Scientist: The target is a TfoX N-terminal domain-containing protein from an unclassified Phenylobacterium: MAWTKSPTSLVDLFELSLPDAPGLQRRKMFGYPVAFVNGHMCAGLFQDSAFARLPPALSAELVADHGARPFEPMPGRPMRAYLALPEEVVEDEARFADLLGAAYAFTAGLPPKPPKSTRSSPR

The starting binder is a nanobody: QLQLVESGGGLVQAGGSMRLSCAASGTIEFYIMGWHRQAPGKQRELVAKIMGDTTDYDDSVKGRFTISRDNTKNTVYLQMNSLKVEDTAVYYCAAGLPSDLGNMYWGQGTQVTVSS

A model of the two together, with the target as the first chain:
């Protein structure tokens, strides 16, 4: 598996498309931009792909209409809570922003994740 | 819960070399492992990462730094050559599972100071 940086244009688009919303935290994971709310990752970039945690109905729509698949950063190990967003969806900037807003809203409704104990967290 | 402990930091003259180690409390085989650094007044930045046999580096350290791992010792290394004053920072080891990218483990950090 080759390791690649996210394209600068995709990084810029992702950062601009994230909602300006309460509790949203922008972080980097091994250089990839990711967004958290209440300790849960709601969306992010991995290599040249965008991924998001979306409501089941919206996820099913993307699967049916655009062939979206579960986010699978390592072959054979999908992250079932997250959908890899198809390129044509990400390229539609208004739709991408709407999807990131939906990801935020859905994830913000999850129970807050407890903080990790005893671990150094230099965030 | 994976614990990470960095070692090998210290004071070194510009142009010198230093090797950092990151010992993990468990198997690291399926983890993305990386080194990040944070200079005073700056945000933490990725320096190098390794996943399986694939490595990548920040442009500022390419050709000078080498990340490696020994799965039998659950240890990740950062070989730093041709050190510059701008490499001065606290260096943190990080680990994350690809199947759970939202959950990263961090070491406490080791100081590297490069003097002119």
């Amino acid at each position: 598996m080759a390791w690649t940086k996210s394209p600068t244009s995709l990084v810029d688009l992702f950062e601009l498309s994230l909602p300006d919303a309460p509790g949203l935290q922008r972080r980097k994971m091994f250089g990839y931009p990711v967004a958290f709310v209440n300790g849960h990752m709601c969306a992010g970039l991995f290599q040249d792909s965008a991924f998001a945690r979306l409501p089941p109905a919206l996820s099913a729509e993307l699967v049916a209409d655009h062939g979206a698949r579960p986010f699978e950063p390592m072959p054979g190990r999908p992250m079932r809570a997250y959908l890899a967003l198809p390129e044509e969806v990400v390229e539609d900037e208004a739709r991408f922003a709407d999807l990131l807003g939906a990801a935020y809203a859905f994830t913000a409704g999850l129970p807050p994740k407890p903080p990790k104990s005893t671990r150094s967290s230099p965030r | 819960q994976l614990q990470l402990v960095e070692s090998g930091g210290g004071l070194v003259q510009a142009g010198g070399s230093m090797r950092l180690s990151c010992a993990a409390s468990g198997t690291i085989e399926f983890y993305i492992m990386g080194w990040h650094r944070q200079a005073p007044g700056k945000q933490r930045e990725l320096v190098a990462k390794i996943m399986g046999d694939t490595t990548d580096y920040d442009d500022s350290v390419k050709g000078r730094f080498t990340i490696s791992r020994d799965n039998t010792k659950n240890t990740v290394y950062l070989q730093m050559n041709s050190l510059k004053v701008e490499d001065t920072a606290v260096y943190y080891c990080a680990a994350g599972l690809p199947s759970d990218l939202g959950n990263m483990y961090w070491g406490q950090g080791t100081q590297v100071t490069v003097s002119s």

Numbering runs sequentially along each chain. How does the nanobody sit?

Colleague: All structures and outcomes here come from computation, not experiment. The binder's Ile32, His36, Leu46, Lys49, Ala94 and Met104 surround target Phe30, a loop residue. CDR2 lies along the target's N-terminus, including Trp3, while CDR3 sets Leu101 against target Phe46, Phe71, Pro73 and Met79. This design is our initial incumbent, the best so far.

Scientist: What does Gly34→Lys in CDR1 do?

Colleague: The mutant is expected to be a far weaker binder. Gly34 only grazes target Phe30, and with lysine no reliable pose emerges. A long, charged side chain probably crowds the space that ring occupies.

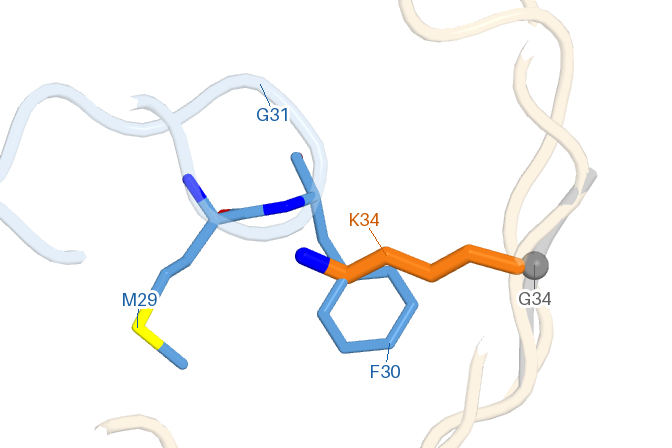
Gly34→Lys is overlaid on the incumbent's pose, with the old residue gray, the new one orange, and target Met29, Phe30 and Gly31 blue. Dashes in these pictures mark polar contacts in a single prediction; a bond that most other predictions lack is treated as absent in the text.

Scientist: And Gly102→Glu in CDR3?

Colleague: It is favored by the calculation and becomes the incumbent. Glycine hardly reaches the target, whereas glutamate rests on target Phe36 and Met41, hydrogen-bonds to Tyr82 and the Met41 backbone, and forms salt bridges with Arg53 and Lys113. An acid seems well matched to this basic site, although binder Leu101 trades target Phe46 for Met29.

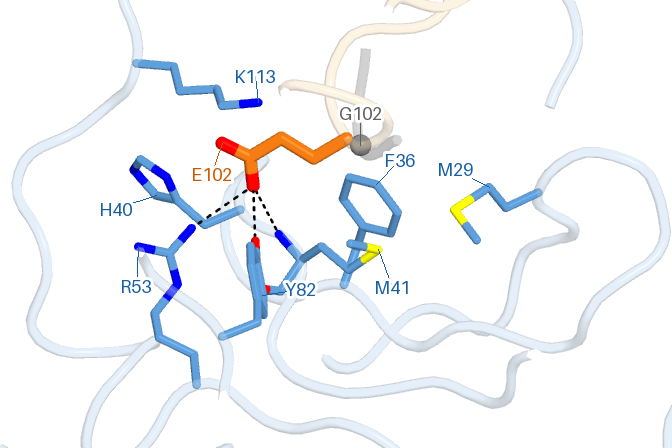
Gly102→Glu is shown with target Phe36, Met41, Arg53, Tyr82 and Lys113.

Scientist: How does Met51→Phe in CDR2 fare?

Colleague: Predicted binding is about the same, so methionine stays. In the incumbent it touches target Trp3 and Met74, while phenylalanine touches Met1 and Met74. That looks like an even exchange of hydrophobic contacts.

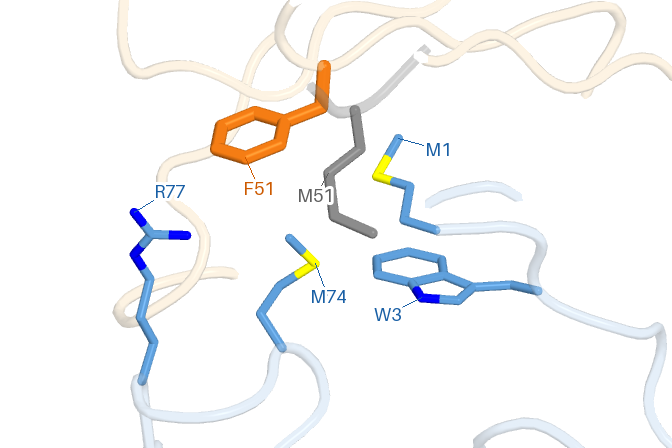
Met51→Phe is shown with target Met1, Trp3, Met74 and Arg77.

Scientist: What about Met104→Glu in CDR3?

Colleague: That is disfavored by the calculation. Glutamate still lies against target Met29 and Phe30, but presumably pays for bringing a charge onto nonpolar side chains. Binder His36 also loses target Phe30, and binder Leu101 loses target Met29.

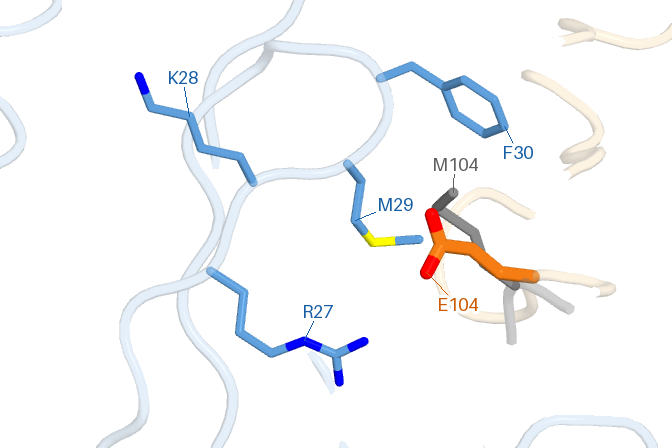
Met104→Glu appears beside target Arg27, Lys28, Met29 and Phe30.

Scientist: Staying in CDR3, what happens with Leu101→Val?

Colleague: A much weaker binder is expected. The incumbent's leucine reaches target Met29, Phe30, Pro73 and Met79, while the mutant cannot be placed with confidence. Valine is also hydrophobic, but it is shorter and branches nearer the backbone, so it may fail to span this patch.

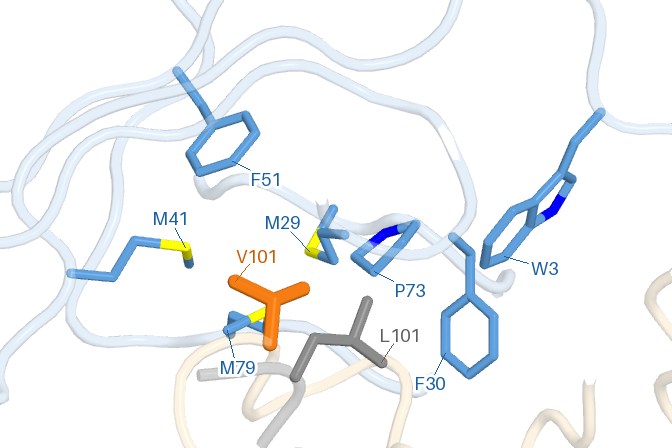
Leu101→Val is overlaid on the incumbent's pose among target Met29, Phe30, Pro73 and Met79.

Scientist: And Phe30→Thr + Glu102→Ile, in the binder's CDR1 and CDR3?

Colleague: The pair is heavily disfavored, and its pose is uncertain. The binder's own Phe30 only brushes target Arg77, whereas Glu102 pairs with target Arg53 and Lys113. Isoleucine cannot make those salt bridges, which is a plausible cause, but the effects of the two mutations cannot be separated.

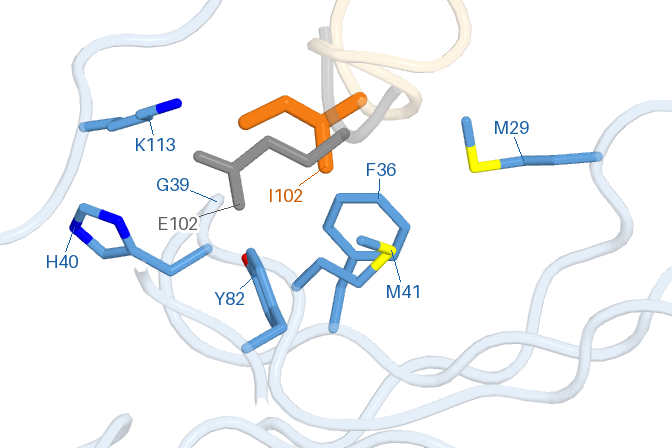
Glu102→Ile is shown with target Phe36, Met41, Tyr82 and Lys113.

Scientist: What comes of Ala95→Arg, early in CDR3?

Colleague: This mutant is expected to bind far more weakly. Alanine makes marginal contact with target Phe30, and arginine yields no dependable pose. Its bulk, its charge or both may disturb the binder's surface around that ring.

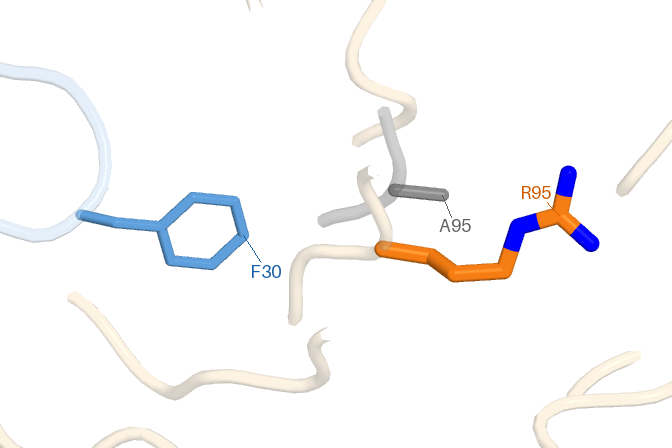
Ala95→Arg appears near target Phe30.

Scientist: Back in CDR1, how about Gly34→Val?

Colleague: It is disfavored, though less severely than lysine. The glycine sits just within reach of target Phe30, and with valine the pose is again unresolved. Since both a charged and a nonpolar replacement lose, the likely problem is lack of room.

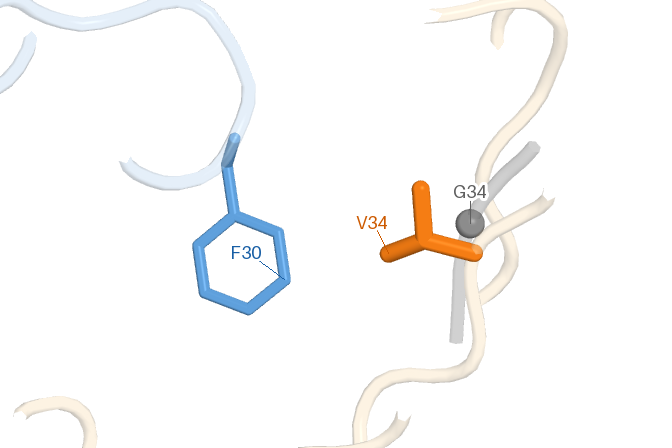
Gly34→Val is shown with target Phe30.

Scientist: What does Asn103→Glu do in CDR3?

Colleague: It is expected to give a weaker binder. Asparagine hydrogen-bonds to target Lys113, while glutamate forms salt bridges with Lys113 and Arg119. Binder Pro98 loses target Arg77, but the contacts do not really explain the decline. Added salt bridges evidently guarantee nothing.

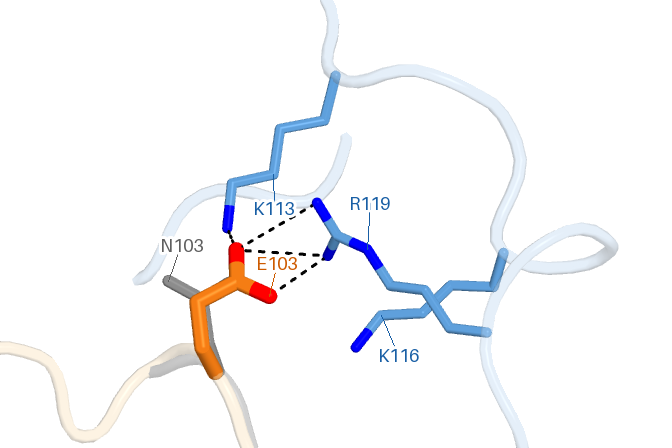
Asn103→Glu appears with target Lys113, Lys116 and Arg119.

Scientist: And Gly96→Asp in the same loop?

Colleague: The calculation strongly disfavors it. Gly96 lies at the edge of target Phe30, and the mutant has no trustworthy placement. A carboxylate there would probably shed water without finding a compensating partner.

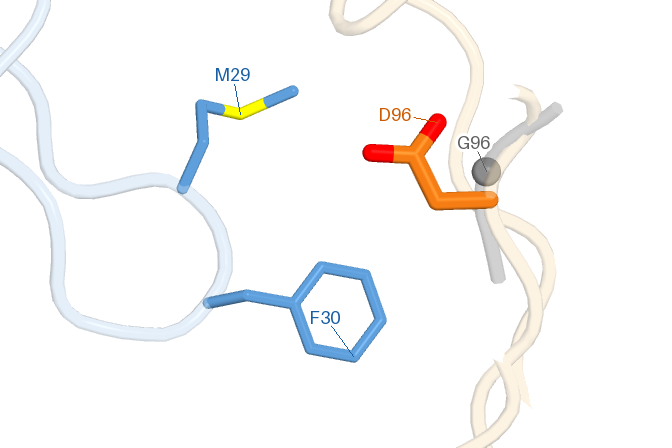
Gly96→Asp is shown beside target Met29 and Phe30.

Scientist: How does Pro98→Leu, also in CDR3, compare?

Colleague: This is expected to be a stronger binder, so Leu98 joins Glu102 in the incumbent. Proline touches target Met74 and Arg77, and leucine keeps only Met74. Elsewhere, though, binder Phe30 gains target Met74, binder Ile32 gains target Phe46, and binder Asp56 forms a salt bridge with target Lys5. Releasing proline's backbone constraint may let the loops settle more closely.

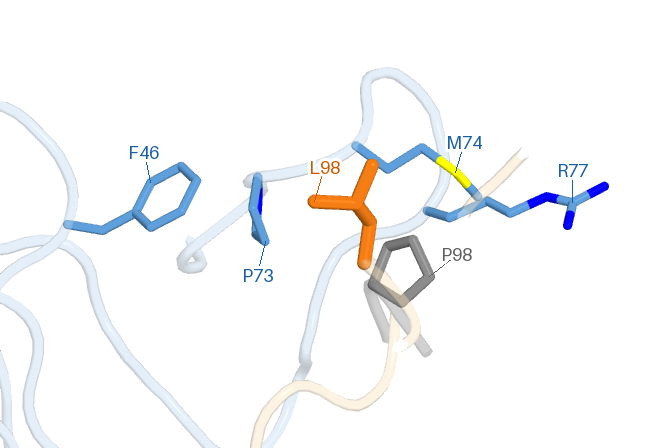
Pro98→Leu is shown with target Phe46, Pro73, Met74 and Arg77.

Scientist: What about Tyr105→Leu, at the end of CDR3?

Colleague: The calculation is essentially indifferent, and tyrosine stays. Neither side chain holds a persistent contact with the target, which probably explains why. Binder Met51 picks up target Met1 without evident benefit.

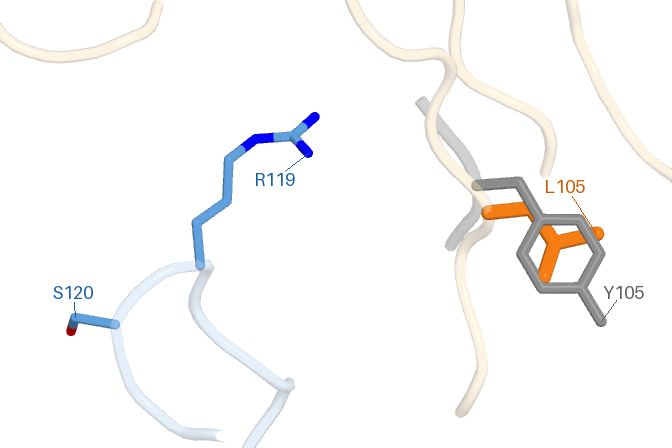
Tyr105→Leu appears with target Arg119 and Ser120.

Scientist: And Thr54→Ala + Gly96→Val, in CDR2 and CDR3?

Colleague: Together they are strongly favored, and both enter the incumbent. Ala54 loses threonine's hydrogen bond to the target Met1 backbone, but still lies against target Ala2 and Trp3 and keeps its own backbone hydrogen bond to Trp3. Val96 nestles against target Met29 and Phe30, where glycine scarcely reached the ring. Binder Leu98 also gains target Phe46, while the salt bridge from binder Asp56 to target Lys5 goes. Valine may fill a nonpolar gap that rejects aspartate, but neither mutation appears alone, so the credit belongs to the pair.

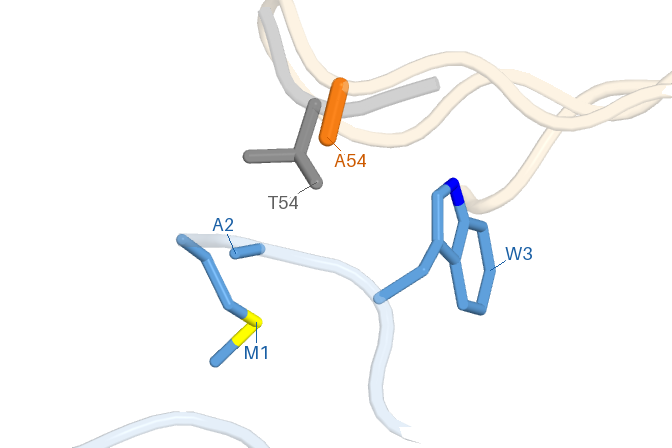
Thr54→Ala is shown beside target Met1, Ala2 and Trp3.

Scientist: What happens with Met104→Arg in CDR3?

Colleague: The expectation is a far weaker binder. Methionine covers target Met29 and Phe30, and arginine leaves the complex without a convincing pose. Taken with the glutamate mutant, this suggests that the patch tolerates neither charge.

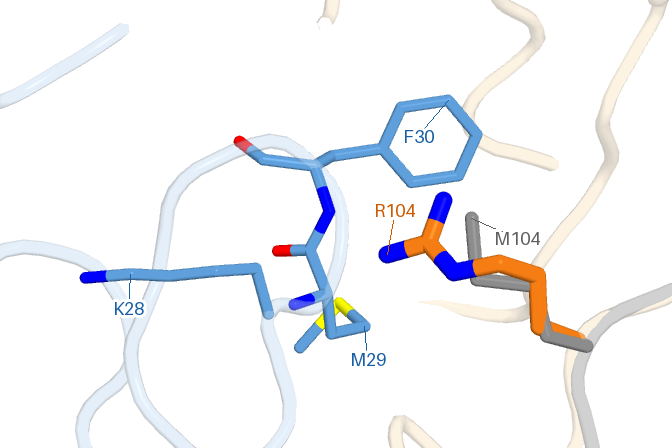
Met104→Arg is overlaid on the incumbent's pose beside target Lys28, Met29 and Phe30.

Scientist: How about Lys49→Glu + Ala94→Val, in CDR2 and CDR3?

Colleague: That combination is sharply disfavored. Lys49 lies against target Trp3 and Phe30 and hydrogen-bonds to the latter's backbone. Glutamate retains the Phe30 contacts but loses Trp3, and Val94 lacks alanine's steady contact with target Phe30. The pose shifts, separating binder Ile32 from target Trp3 and Phe46, and binder His36 from target Phe30. New contacts, such as binder Leu98 with target Trp3, apparently cannot compensate. Either the charge reversal or the added bulk could be responsible.

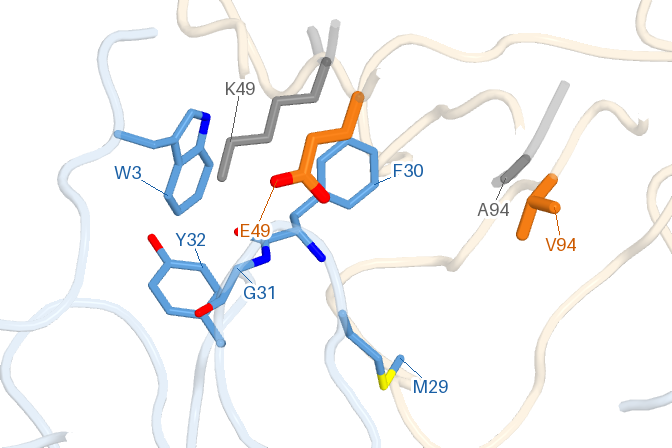
Lys49→Glu + Ala94→Val is shown with target Trp3, Met29, Phe30 and Tyr32.

Scientist: And Met51→Arg in CDR2?

Colleague: Expected binding is about level, so the incumbent stands. Methionine touches target Met1 and Trp3. Arginine keeps Trp3 and hydrogen-bonds to target Gln47 and the Ala2 backbone, but binder Val96 loses target Met29 and binder Leu98 loses target Phe46. The polar gains may simply offset the lost packing.

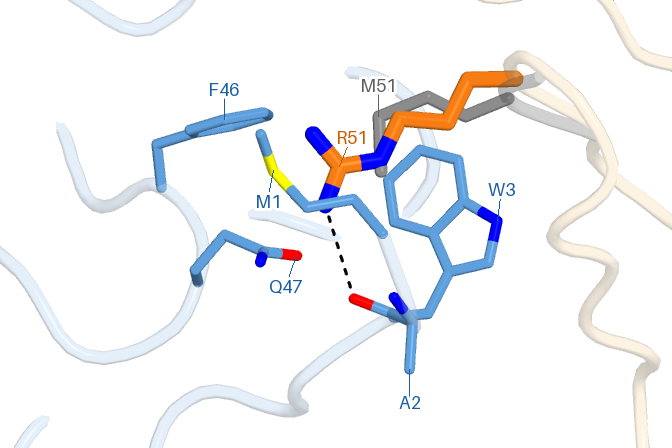
Met51→Arg appears with target Met1, Ala2, Trp3, Phe46 and Gln47.

Scientist: Which design ranks highest overall?

Colleague: The one carrying Thr54→Ala + Gly96→Val + Pro98→Leu + Gly102→Glu, which is expected to be a far stronger binder than the start. Its sequence is: QLQLVESGGGLVQAGGSMRLSCAASGTIEFYIMGWHRQAPGKQRELVAKIMGDATDYDDSVKGRFTISRDNTKNTVYLQMNSLKVEDTAVYYCAAVLLSDLENMYWGQGTQVTVSS

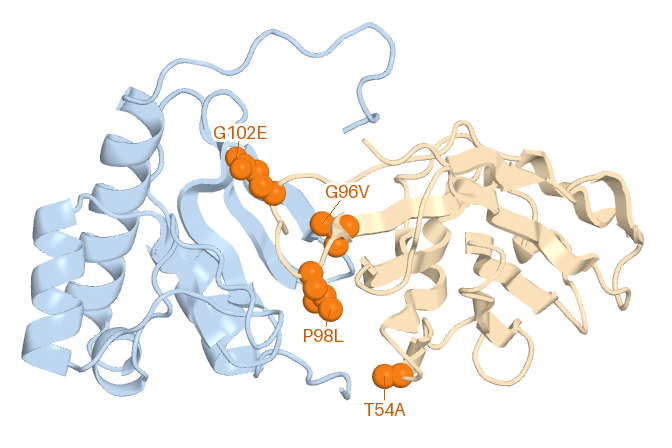
The final complex shows the target in pale blue and the binder in pale orange, with side chains that differ from the start as orange spheres.

Scientist: So what does this target want from a binder?

Colleague: The predictions favor a close, largely nonpolar enclosure for target Phe30, built from binder Ile32, His36, Leu46, Ala94, Val96 and Met104, with Lys49 hydrogen-bonding to the target backbone. In CDR3, they favor leucine at 98 against target Phe46 and Met74, leucine's full reach at 101 toward target Phe71, Pro73 and Met79, and glutamate at 102 facing target Arg53 and Lys113. In CDR2, alanine at 54 suffices beside target Trp3, at least together with Val96. Binder positions 51 and 105 tolerate the replacements examined without improving.

The predictions argue against adding a side chain at binder position 34, shortening Leu101, or putting charge at 95, 96 or 104 near the target's Phe30 loop. They also disfavor Lys49→Glu + Ala94→Val and Phe30→Thr + Glu102→Ile as pairs. Even beside the target's basic residues, placement matters: glutamate is favored at binder position 102 and disfavored at 103.